Researcher: The target is a DUF2493 domain-containing protein from Planctomycetales: MKVLVCGSRGWTRKDLIFDQLQLLEGEVIVIHGAARGADTHAGEVAEELNFDVFACPADWKRYGRAAGIIRNRQMLDDYQPELVLAFVRNWGRSPGSRHTVDLALQRGLDVRVFDEAGPLEVEL

The starting binder is a nanobody: EVQLVESGGGLVQAGESLRLSCAASGSNLDDWNAGWYRQPPGKQREGVAAIGRSGDKVYAESVKGRFAISKANAKNTVYLQMNSLRPEDTAVYYCKVNIRRSAYWGQGTQVTVSS

The predicted pose of the binder on its target:
């Protein structure tokens, strides 16, 4: 199973990421955007769970301010994850994570969004 | 006991190729998720390629099109073919396999690519 993890750069709750990743069965490959917060914590948790981890840093030098959005689309295109997990501190103020979630929902992927209080129901 | 023995590392010129091998013992590769990781000098270890038990392959963007992962279940061995090597590919390369949430790592093999 290929799982894309995204979320807020200020996300600190590794335990919530652990809770979700530990529920996954079979072969798990975690893909993340190498940003601070949710991405970095996802990589650390995946290593603790002995999952494979692929970090996909944005190319800020080549794409400037659009690099994060381009990287998010590339992760969906190149890895074709079956599941997207988003860990956001404030859904209304997380435009990068919202963009990734919206793209994944538009593609009909399984998308699960969380804040520090638990699961969020999100719609296009 | 699961043991992994890596081989095939060395010093090469930019543009050349190397093939890394990781021979496993103590369990069969049939049900394994297997992969290659690397640690460049002064940097964190990063995923290079992975191959699932179904044969699905994943590559880091920096090696896509140049590196190829494969496995030979009859030989209990996973391979990394590294073509068009660049100085940036210089790292210690580690084989990793996962068996029922247990991870096993090789001790690493040095790959050095000079210009």
């Amino acid at each position: 199973m290929k799982v894309l993890v995204c979320g807020s750069r200020g996300w600190t709750r590794k335990d919530l990421i652990f809770d979700q990743l530990q529920l996954l069965e079979g072969e798990v490959i975690v893909i993340h955007g190498a940003a601070r917060g949710a991405d970095t914590h996802a990589g650390e948790v995946a290593e603790e769970l002995n999952f494979d981890v692929f970090a996909c840093p944005a190319d800020w030098k080549r794409y400037g301010r659009a690099a994060g959005i381009i990287r998010n689309r590339q992760m969906l295109d190149d890895y074709q994850p079956e599941l997207v997990l988003a860990f956001v501190r404030n859904w209304g103020r997380s435009p990068g994570s919202r963009h990734t979630v919206d793209l994944a929902l538009q593609r009909g992927l399984d998308v699960r969004v969380f804040d520090e209080a638990g699961p969020l129901e999100v719609e296009l | 006991e699961v043991q992994l023995v890596e081989s095939g590392g060395g010093l090469v010129q930019a543009g050349e190729s190397l093939r890394l091998s990781c021979a496993a013992s103590g369990s069969n590769l049939d049900d394994w998720n297997a992969g290659w990781y690397r640690q460049p000098p002064g940097k964190q270890r990063e995923g290079v390629a992975a191959i699932g038990r179904s044969g699905d392959k994943v590559y880091a963007e920096s090696v896509k099109g140049r590196f190829a992962i494969s496995k030979a279940n009859a030989k209990n061995t996973v391979y990394l073919q590294m073509n068009s090597l660049r100085p940036e590919d210089t790292a210690v390369y580690y084989c990793k396999v996962n068996i029922r949430r247990s991870a096993y790592w090789g001790q690493g093999t040095q790959v050095t690519v000079s210009s």

Where do they meet?

Modeller: Around the target's strand residues Lys2, Ile29, Asp52 and Phe54, loop residues Glu27, Asn50 and Phe51, and helix residues Gln22 and Tyr79. Numbering is sequential along each chain, without an antibody scheme. All structures and binding outcomes here are computed, not measured.

Researcher: The first round edits the binder with S54T. How well does it bind afterwards?

Modeller: Probably about as well as before. In CDR2, Ser54 only grazes the target's Glu27, and threonine makes no lasting contact, so its extra methyl seems to have little to act on. The starting design remains the running best.

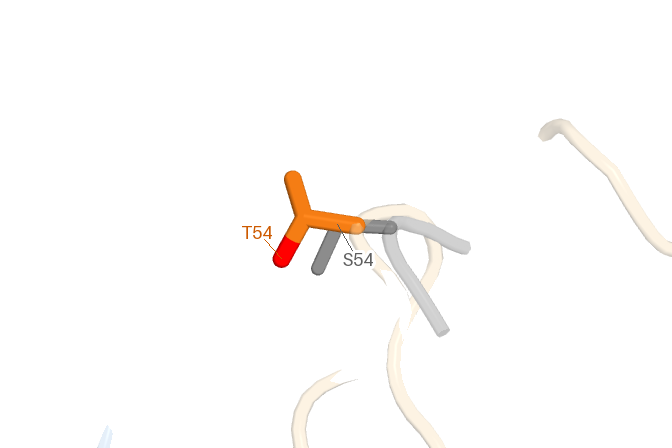
Close-up of S54T, with the old side chain gray and the new one orange; target residues, blue in close-ups, are too distant to appear here. In every panel, a dashed line is a polar contact in that particular model; the description keeps to bonds found in a majority of the models.

Researcher: Is R53T+N98T deleterious to binding?

Modeller: No, it is predicted to be advantageous, and becomes the running best. In CDR2, Arg53 lies against the target's Glu27 and hydrogen-bonds to it through its own backbone. In CDR3, Asn98 bonds to the backbone of the target's Asn50. Both threonines make only glancing contact, while the binder's Lys64 gains a salt bridge to the target's Asp78. These contacts don't clearly explain the gain, and neither edit can be credited alone.

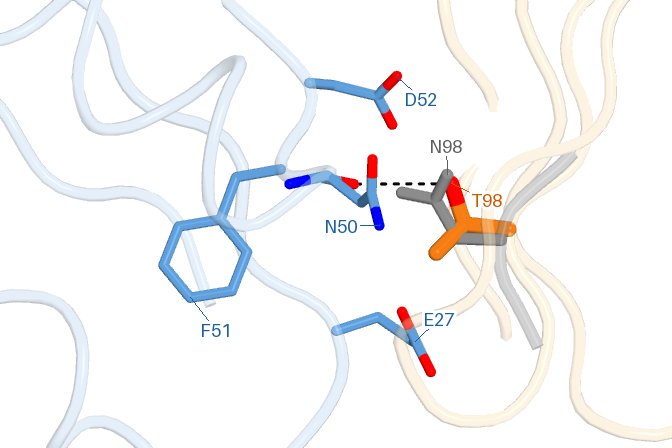
Close-up of N98T with the target's Glu27, Asn50, Phe51 and Asp52.

Researcher: Following N33L+D56E, how does the binder compare with the running best?

Modeller: It is predicted to bind better, and both edits are kept. In CDR1, Asn33 rests on the target's Glu27, whereas leucine also reaches Ile29 and Asp52. In CDR2, Asp56 sits near the target's like-charged Glu82, whereas the longer glutamate forms a salt bridge with Lys2. Broader packing and better charge pairing could each help. The binder's Thr53 also settles against Glu27, though its Lys64 loses the salt bridge.

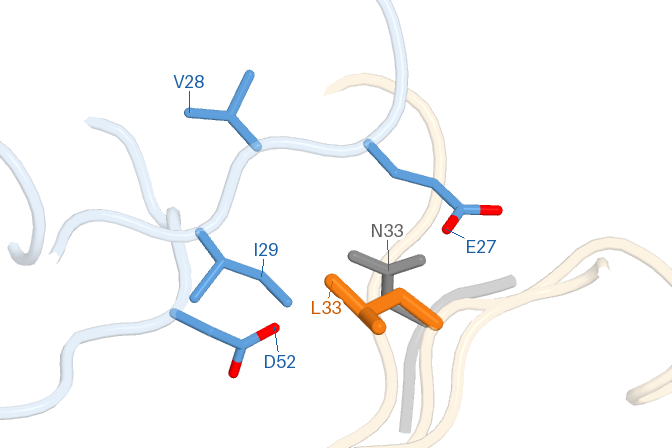
Close-up of N33L with the target's Glu27, Val28, Ile29 and Asp52.

Researcher: How well does it bind after R101H?

Modeller: Probably less well, so Arg101 stays. This CDR3 arginine hydrogen-bonds to the backbone of the target's Gln22 and Leu24 and lies against Phe51. Histidine keeps only the bond from its own backbone to the target's Asn50. It presumably lacks the reach and the multiple hydrogen-bond donors of arginine.

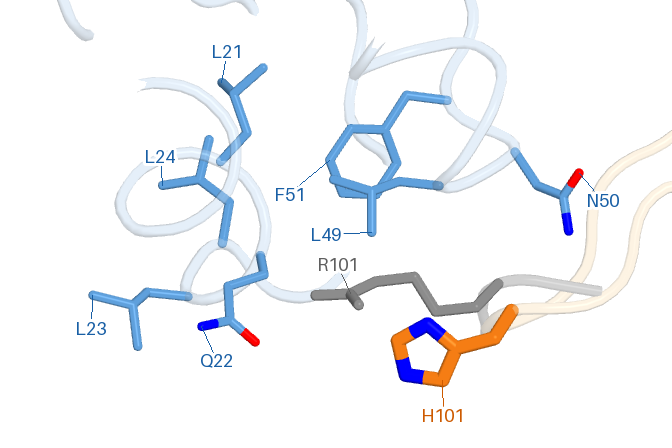
Close-up of R101H with target residues including Gln22, Leu24, Asn50 and Phe51.

Researcher: Does Y59I+T98N harm binding?

Modeller: Yes, the model finds it deleterious, and neither edit is kept. In CDR2, the backbone of Tyr59 bonds to the target's Tyr79, which isoleucine only brushes. Asn98 restores its bond to the backbone of the target's Asn50, but the binder's Lys96 loses its own bond there, so the two may compete. New contacts with the target's Tyr79 and Asp78 apparently don't compensate, and the edits' effects can't be separated.

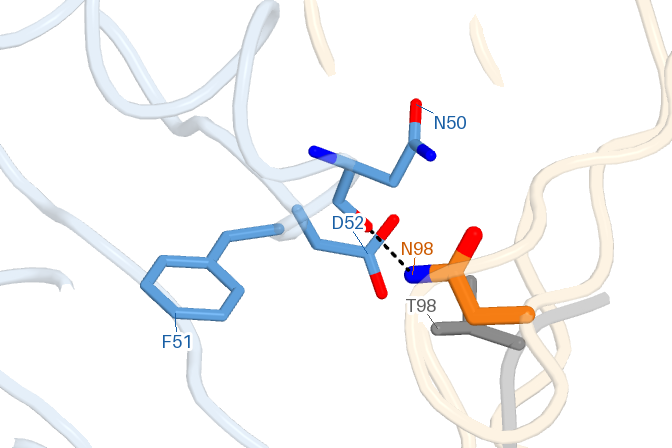
Close-up of T98N with the target's Asn50, Phe51 and Asp52.

Researcher: How does S102V compare with the running best?

Modeller: It binds better in the prediction and is carried forward. Serine and valine at this CDR3 position both just skim the target's Asn50. Elsewhere, the binder's Ala50 comes against the target's Asp52, and the backbone of its Glu61 bonds to the target's Tyr79. Any benefit is probably indirect, perhaps through branched valine restraining the loop.

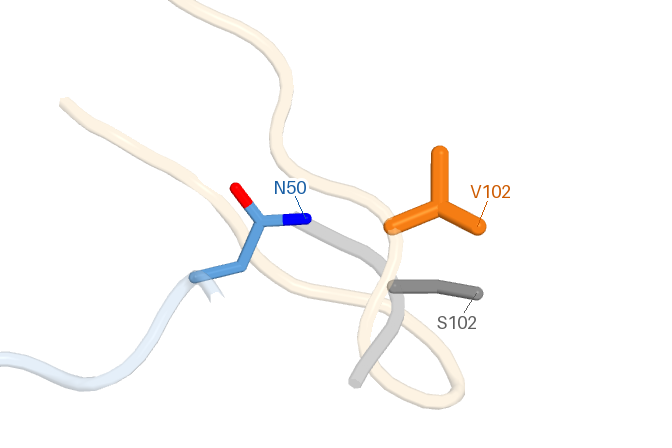
Close-up of S102V with the target's Asn50.

Researcher: And how well does the binder do after T98H?

Modeller: Probably far less well, and Thr98 stays. Threonine has only a light contact with the target's Asn50, yet histidine leaves no reliably modelled complex. The ring may be too bulky here, but there are no dependable contacts to confirm that.

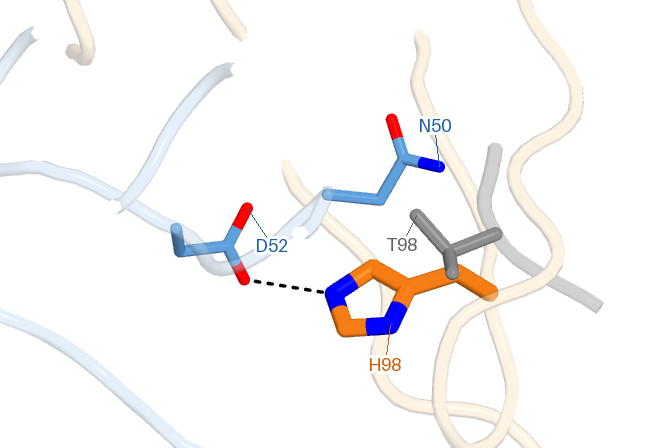
Close-up of T98H with the target's Asn50 and Asp52.

Researcher: Is T53V deleterious?

Modeller: Yes, strongly so in the prediction, and it is dropped. The binder's Thr53 now nestles against the target's Glu27, hydrogen-bonding through both backbone and side chain. Valine has nearly the same shape but no hydroxyl, and loses both bonds and most of the contact. A purely nonpolar group seems a poor neighbor for this carboxylate.

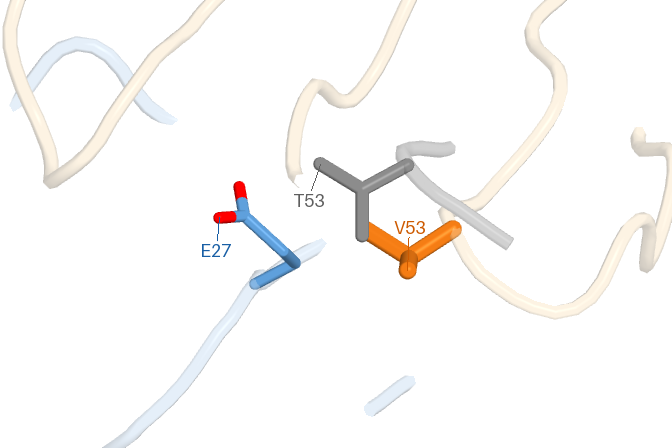
Close-up of T53V with the target's Glu27.

Researcher: Following K96I, how does binding compare?

Modeller: It is expected to be far worse, so Lys96 stays. This CDR3 lysine forms a salt bridge with the target's Asp52 and bonds to the backbone of Asn50 and Phe51. Isoleucine can do neither, which likely explains why the model can't place this variant with confidence.

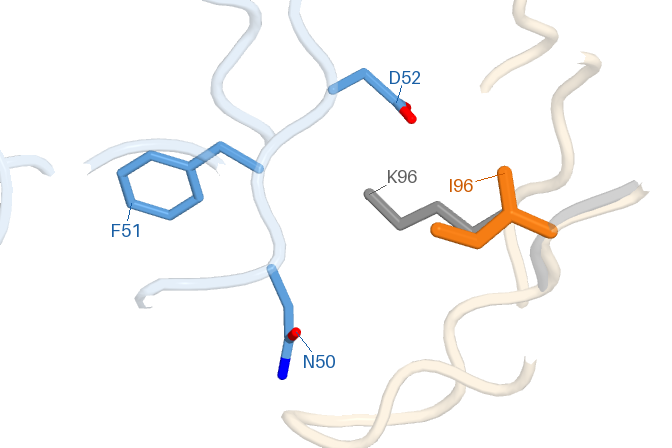
Close-up of K96I, laid onto the earlier design's pose, with the target's Asn50, Phe51 and Asp52.

Researcher: After G52F, how well does it bind?

Modeller: Probably better, making this the running best. In CDR2, Gly52 has no side chain and scarcely meets the target's Glu27. Phenylalanine spreads across Lys2, Glu27 and Ile29, and the binder's Leu33 and Tyr37 pack more extensively too, although a few contacts elsewhere lapse. The ring appears to fill vacant space over the isoleucine and the carbon stems of the two charged residues.

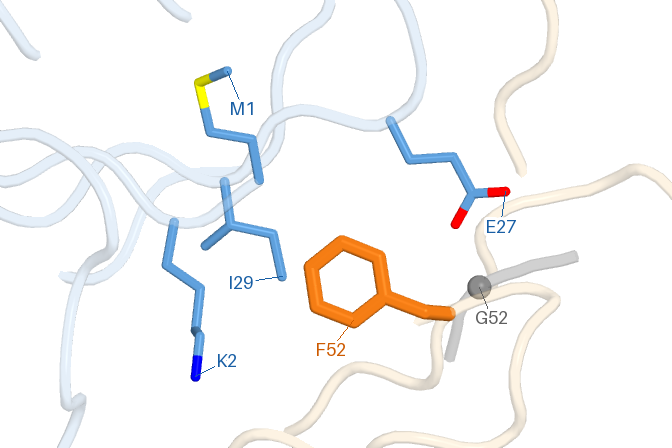
Close-up of G52F with the target's Met1, Lys2, Glu27 and Ile29.

Researcher: Is L33M detrimental?

Modeller: No, it is computed to be advantageous, and is kept. Methionine covers the same target residues as leucine: Glu27, Ile29 and Asp52. Its flexible, unbranched chain may fit them more closely, but the contacts alone don't show why it is favored.

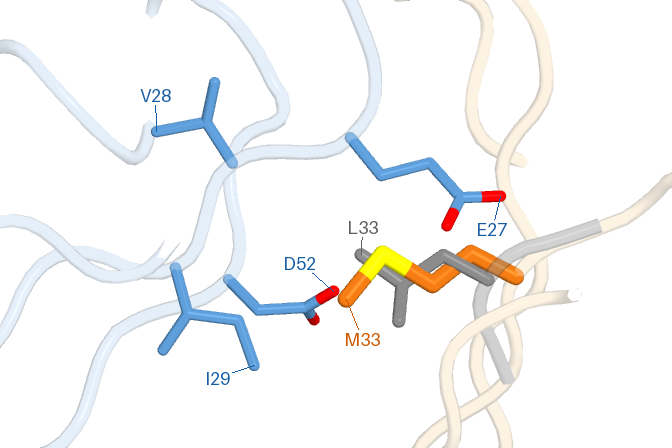
Close-up of L33M with the target's Glu27, Val28, Ile29 and Asp52.

Researcher: How does M33Q+F52Y stand against the running best?

Modeller: It is predicted to bind worse, and is discarded. Glutamine keeps methionine's contact with the target's Glu27 but loses Ile29 and Asp52. Tyrosine keeps phenylalanine's contacts with Glu27 and Ile29 but loses Lys2. Both edits add polarity to a patch that seems to prefer nonpolar cover, though either could be responsible.

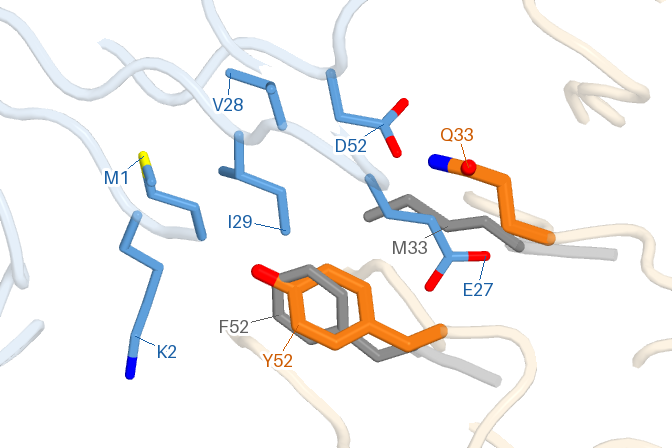
Close-up of M33Q+F52Y with target residues including Lys2, Glu27, Ile29 and Asp52.

Researcher: How well does it bind after F52G+R101L?

Modeller: Probably far less well, and neither edit survives. Glycine gives up the ring's packing on the target's Lys2, Glu27 and Ile29, and the binder's Met33 comes away from Ile29 and Asp52. Leucine loses arginine's contacts with the target's Gln22, Leu24 and Phe51, keeping just the backbone bond to Asn50. Earlier rounds favor both Phe52 and Arg101, so both losses plausibly contribute.

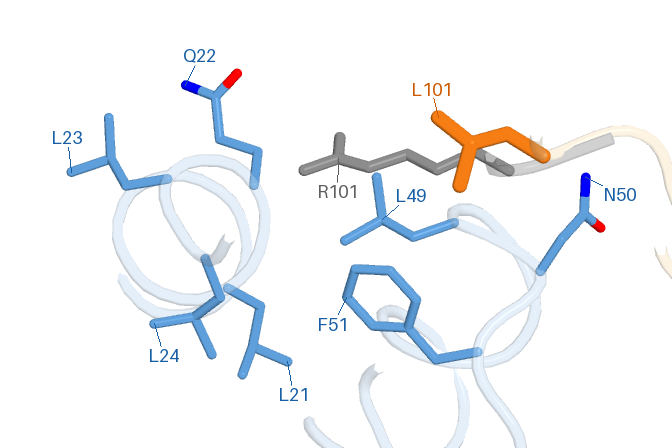
Close-up of R101L with target residues including Gln22, Leu24, Asn50 and Phe51.

Researcher: Is F52H deleterious?

Modeller: Yes, the predicted loss is large, so Phe52 stays. Where phenylalanine covers the target's Lys2, Glu27 and Ile29, histidine only brushes Met1 and Glu27. Being aromatic is apparently not enough, since this smaller, more polar ring fails to settle on Ile29.

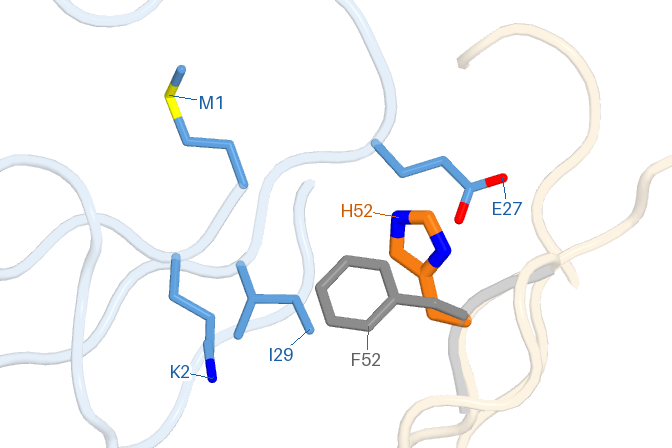
Close-up of F52H with the target's Met1, Lys2, Glu27 and Ile29.

Researcher: Following K96H, how does the binder compare?

Modeller: It binds worse in the model, and the edit is dropped. Histidine manages a hydrogen bond to the target's Asp52, but lysine's salt bridge and its bonds to the backbone of Asn50 and Phe51 are gone. A shorter, mostly uncharged side chain seems only a partial substitute.

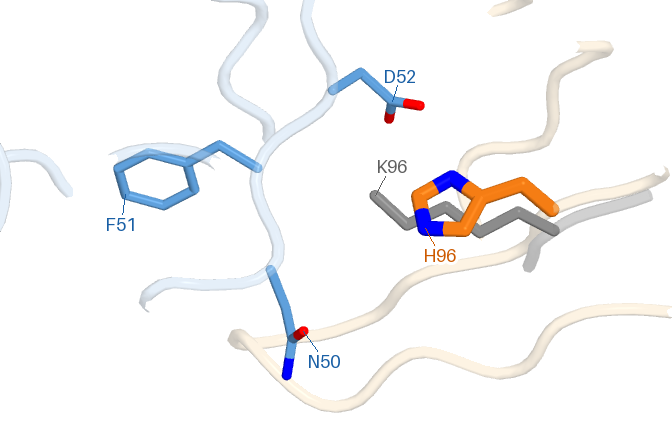
Close-up of K96H with the target's Asn50, Phe51 and Asp52.

Researcher: How well does the current design bind after K96I?

Modeller: Probably far less well, as on the earlier design, so lysine remains. Isoleucine hardly reaches the target's Asp52 and makes none of lysine's bonds. The binder's framework Tyr37 also loses its hydrogen bond to Asp52, suggesting that Lys96 supports a wider polar network.

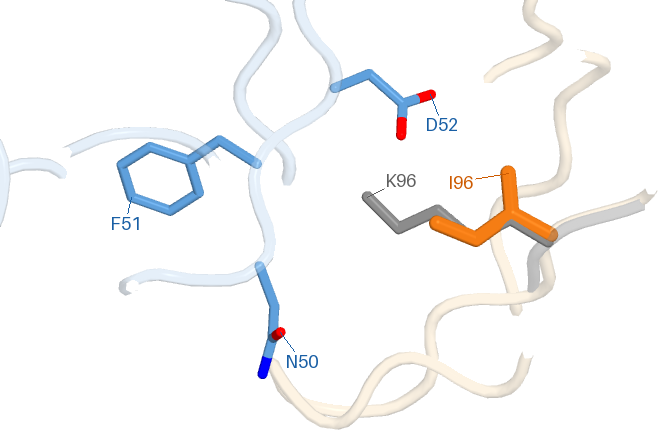
Close-up of K96I with the target's Asn50, Phe51 and Asp52.

Researcher: Does N28P hurt binding?

Modeller: No, it is predicted to be neutral, and the running best is unchanged. Neither asparagine nor proline at this CDR1 position keeps in contact with the target, and the loop seems to tolerate the stiffer backbone.

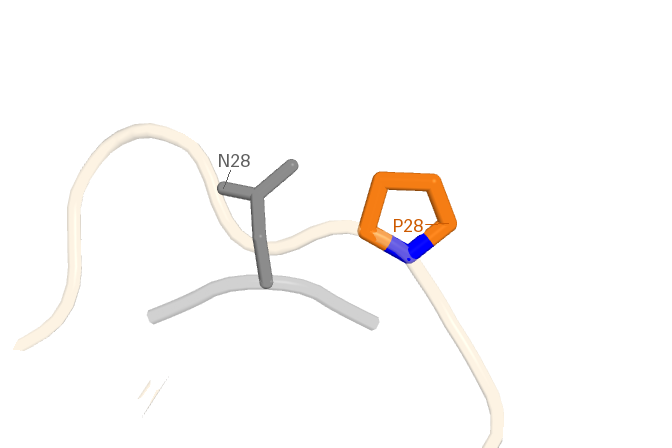
Close-up of N28P, with no target residue near enough to be drawn.

Researcher: Following T53H, how does it compare with the running best?

Modeller: It is expected to bind comparably, and Thr53 stays. Histidine loses threonine's packing and side-chain bond to the target's Glu27 but keeps the backbone bond, which valine loses. So the hydroxyl itself looks dispensable, and a polar residue that preserves the backbone bond may suffice.

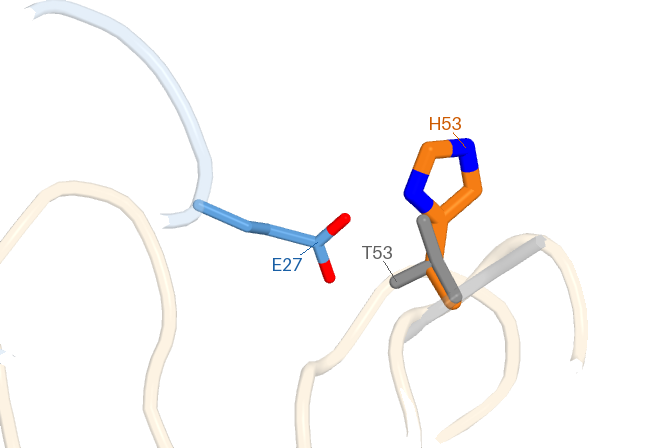
Close-up of T53H with the target's Glu27.

Researcher: Which design is best overall?

Modeller: The one carrying N33M+G52F+R53T+D56E+N98T+S102V. It is predicted to bind far better than the start, with a confidently modelled interface. Its sequence is: EVQLVESGGGLVQAGESLRLSCAASGSNLDDWMAGWYRQPPGKQREGVAAIFTSGEKVYAESVKGRFAISKANAKNTVYLQMNSLRPEDTAVYYCKVTIRRVAYWGQGTQVTVSS

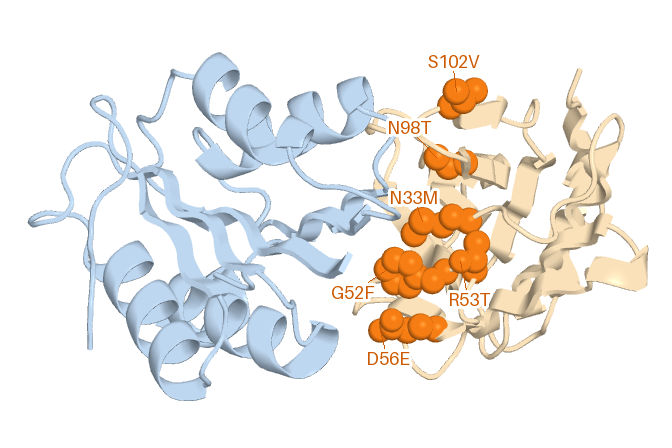
The whole final complex, with the target pale blue, the binder pale orange and side chains that differ from the start as orange spheres.

Researcher: What does this target want from a binder?

Modeller: The predictions favor long, positively charged side chains at two places in CDR3. Lys96 serves the target's Asp52 and nearby backbone, alongside the binder's Tyr37, while Arg101 reaches the backbone of the target's Gln22 and Leu24.

They also favor nonpolar cover from the binder's Met33 and Phe52 over the target's Ile29 and Glu27, and a polar residue at binder position 53 that keeps its backbone bond to Glu27. Glu56 suits the target's Lys2, although that edit is never tested alone. The binder's Val58 and Tyr59 complete the interface around the target's Phe54 and Tyr79, and Val102 seems to help indirectly.

In the binder, the predictions argue against shorter or nonpolar replacements at 96 and 101, glycine or histidine at 52, added polarity at 33 and 52 together, valine at 53, and histidine at 98, where the small threonine is tolerated.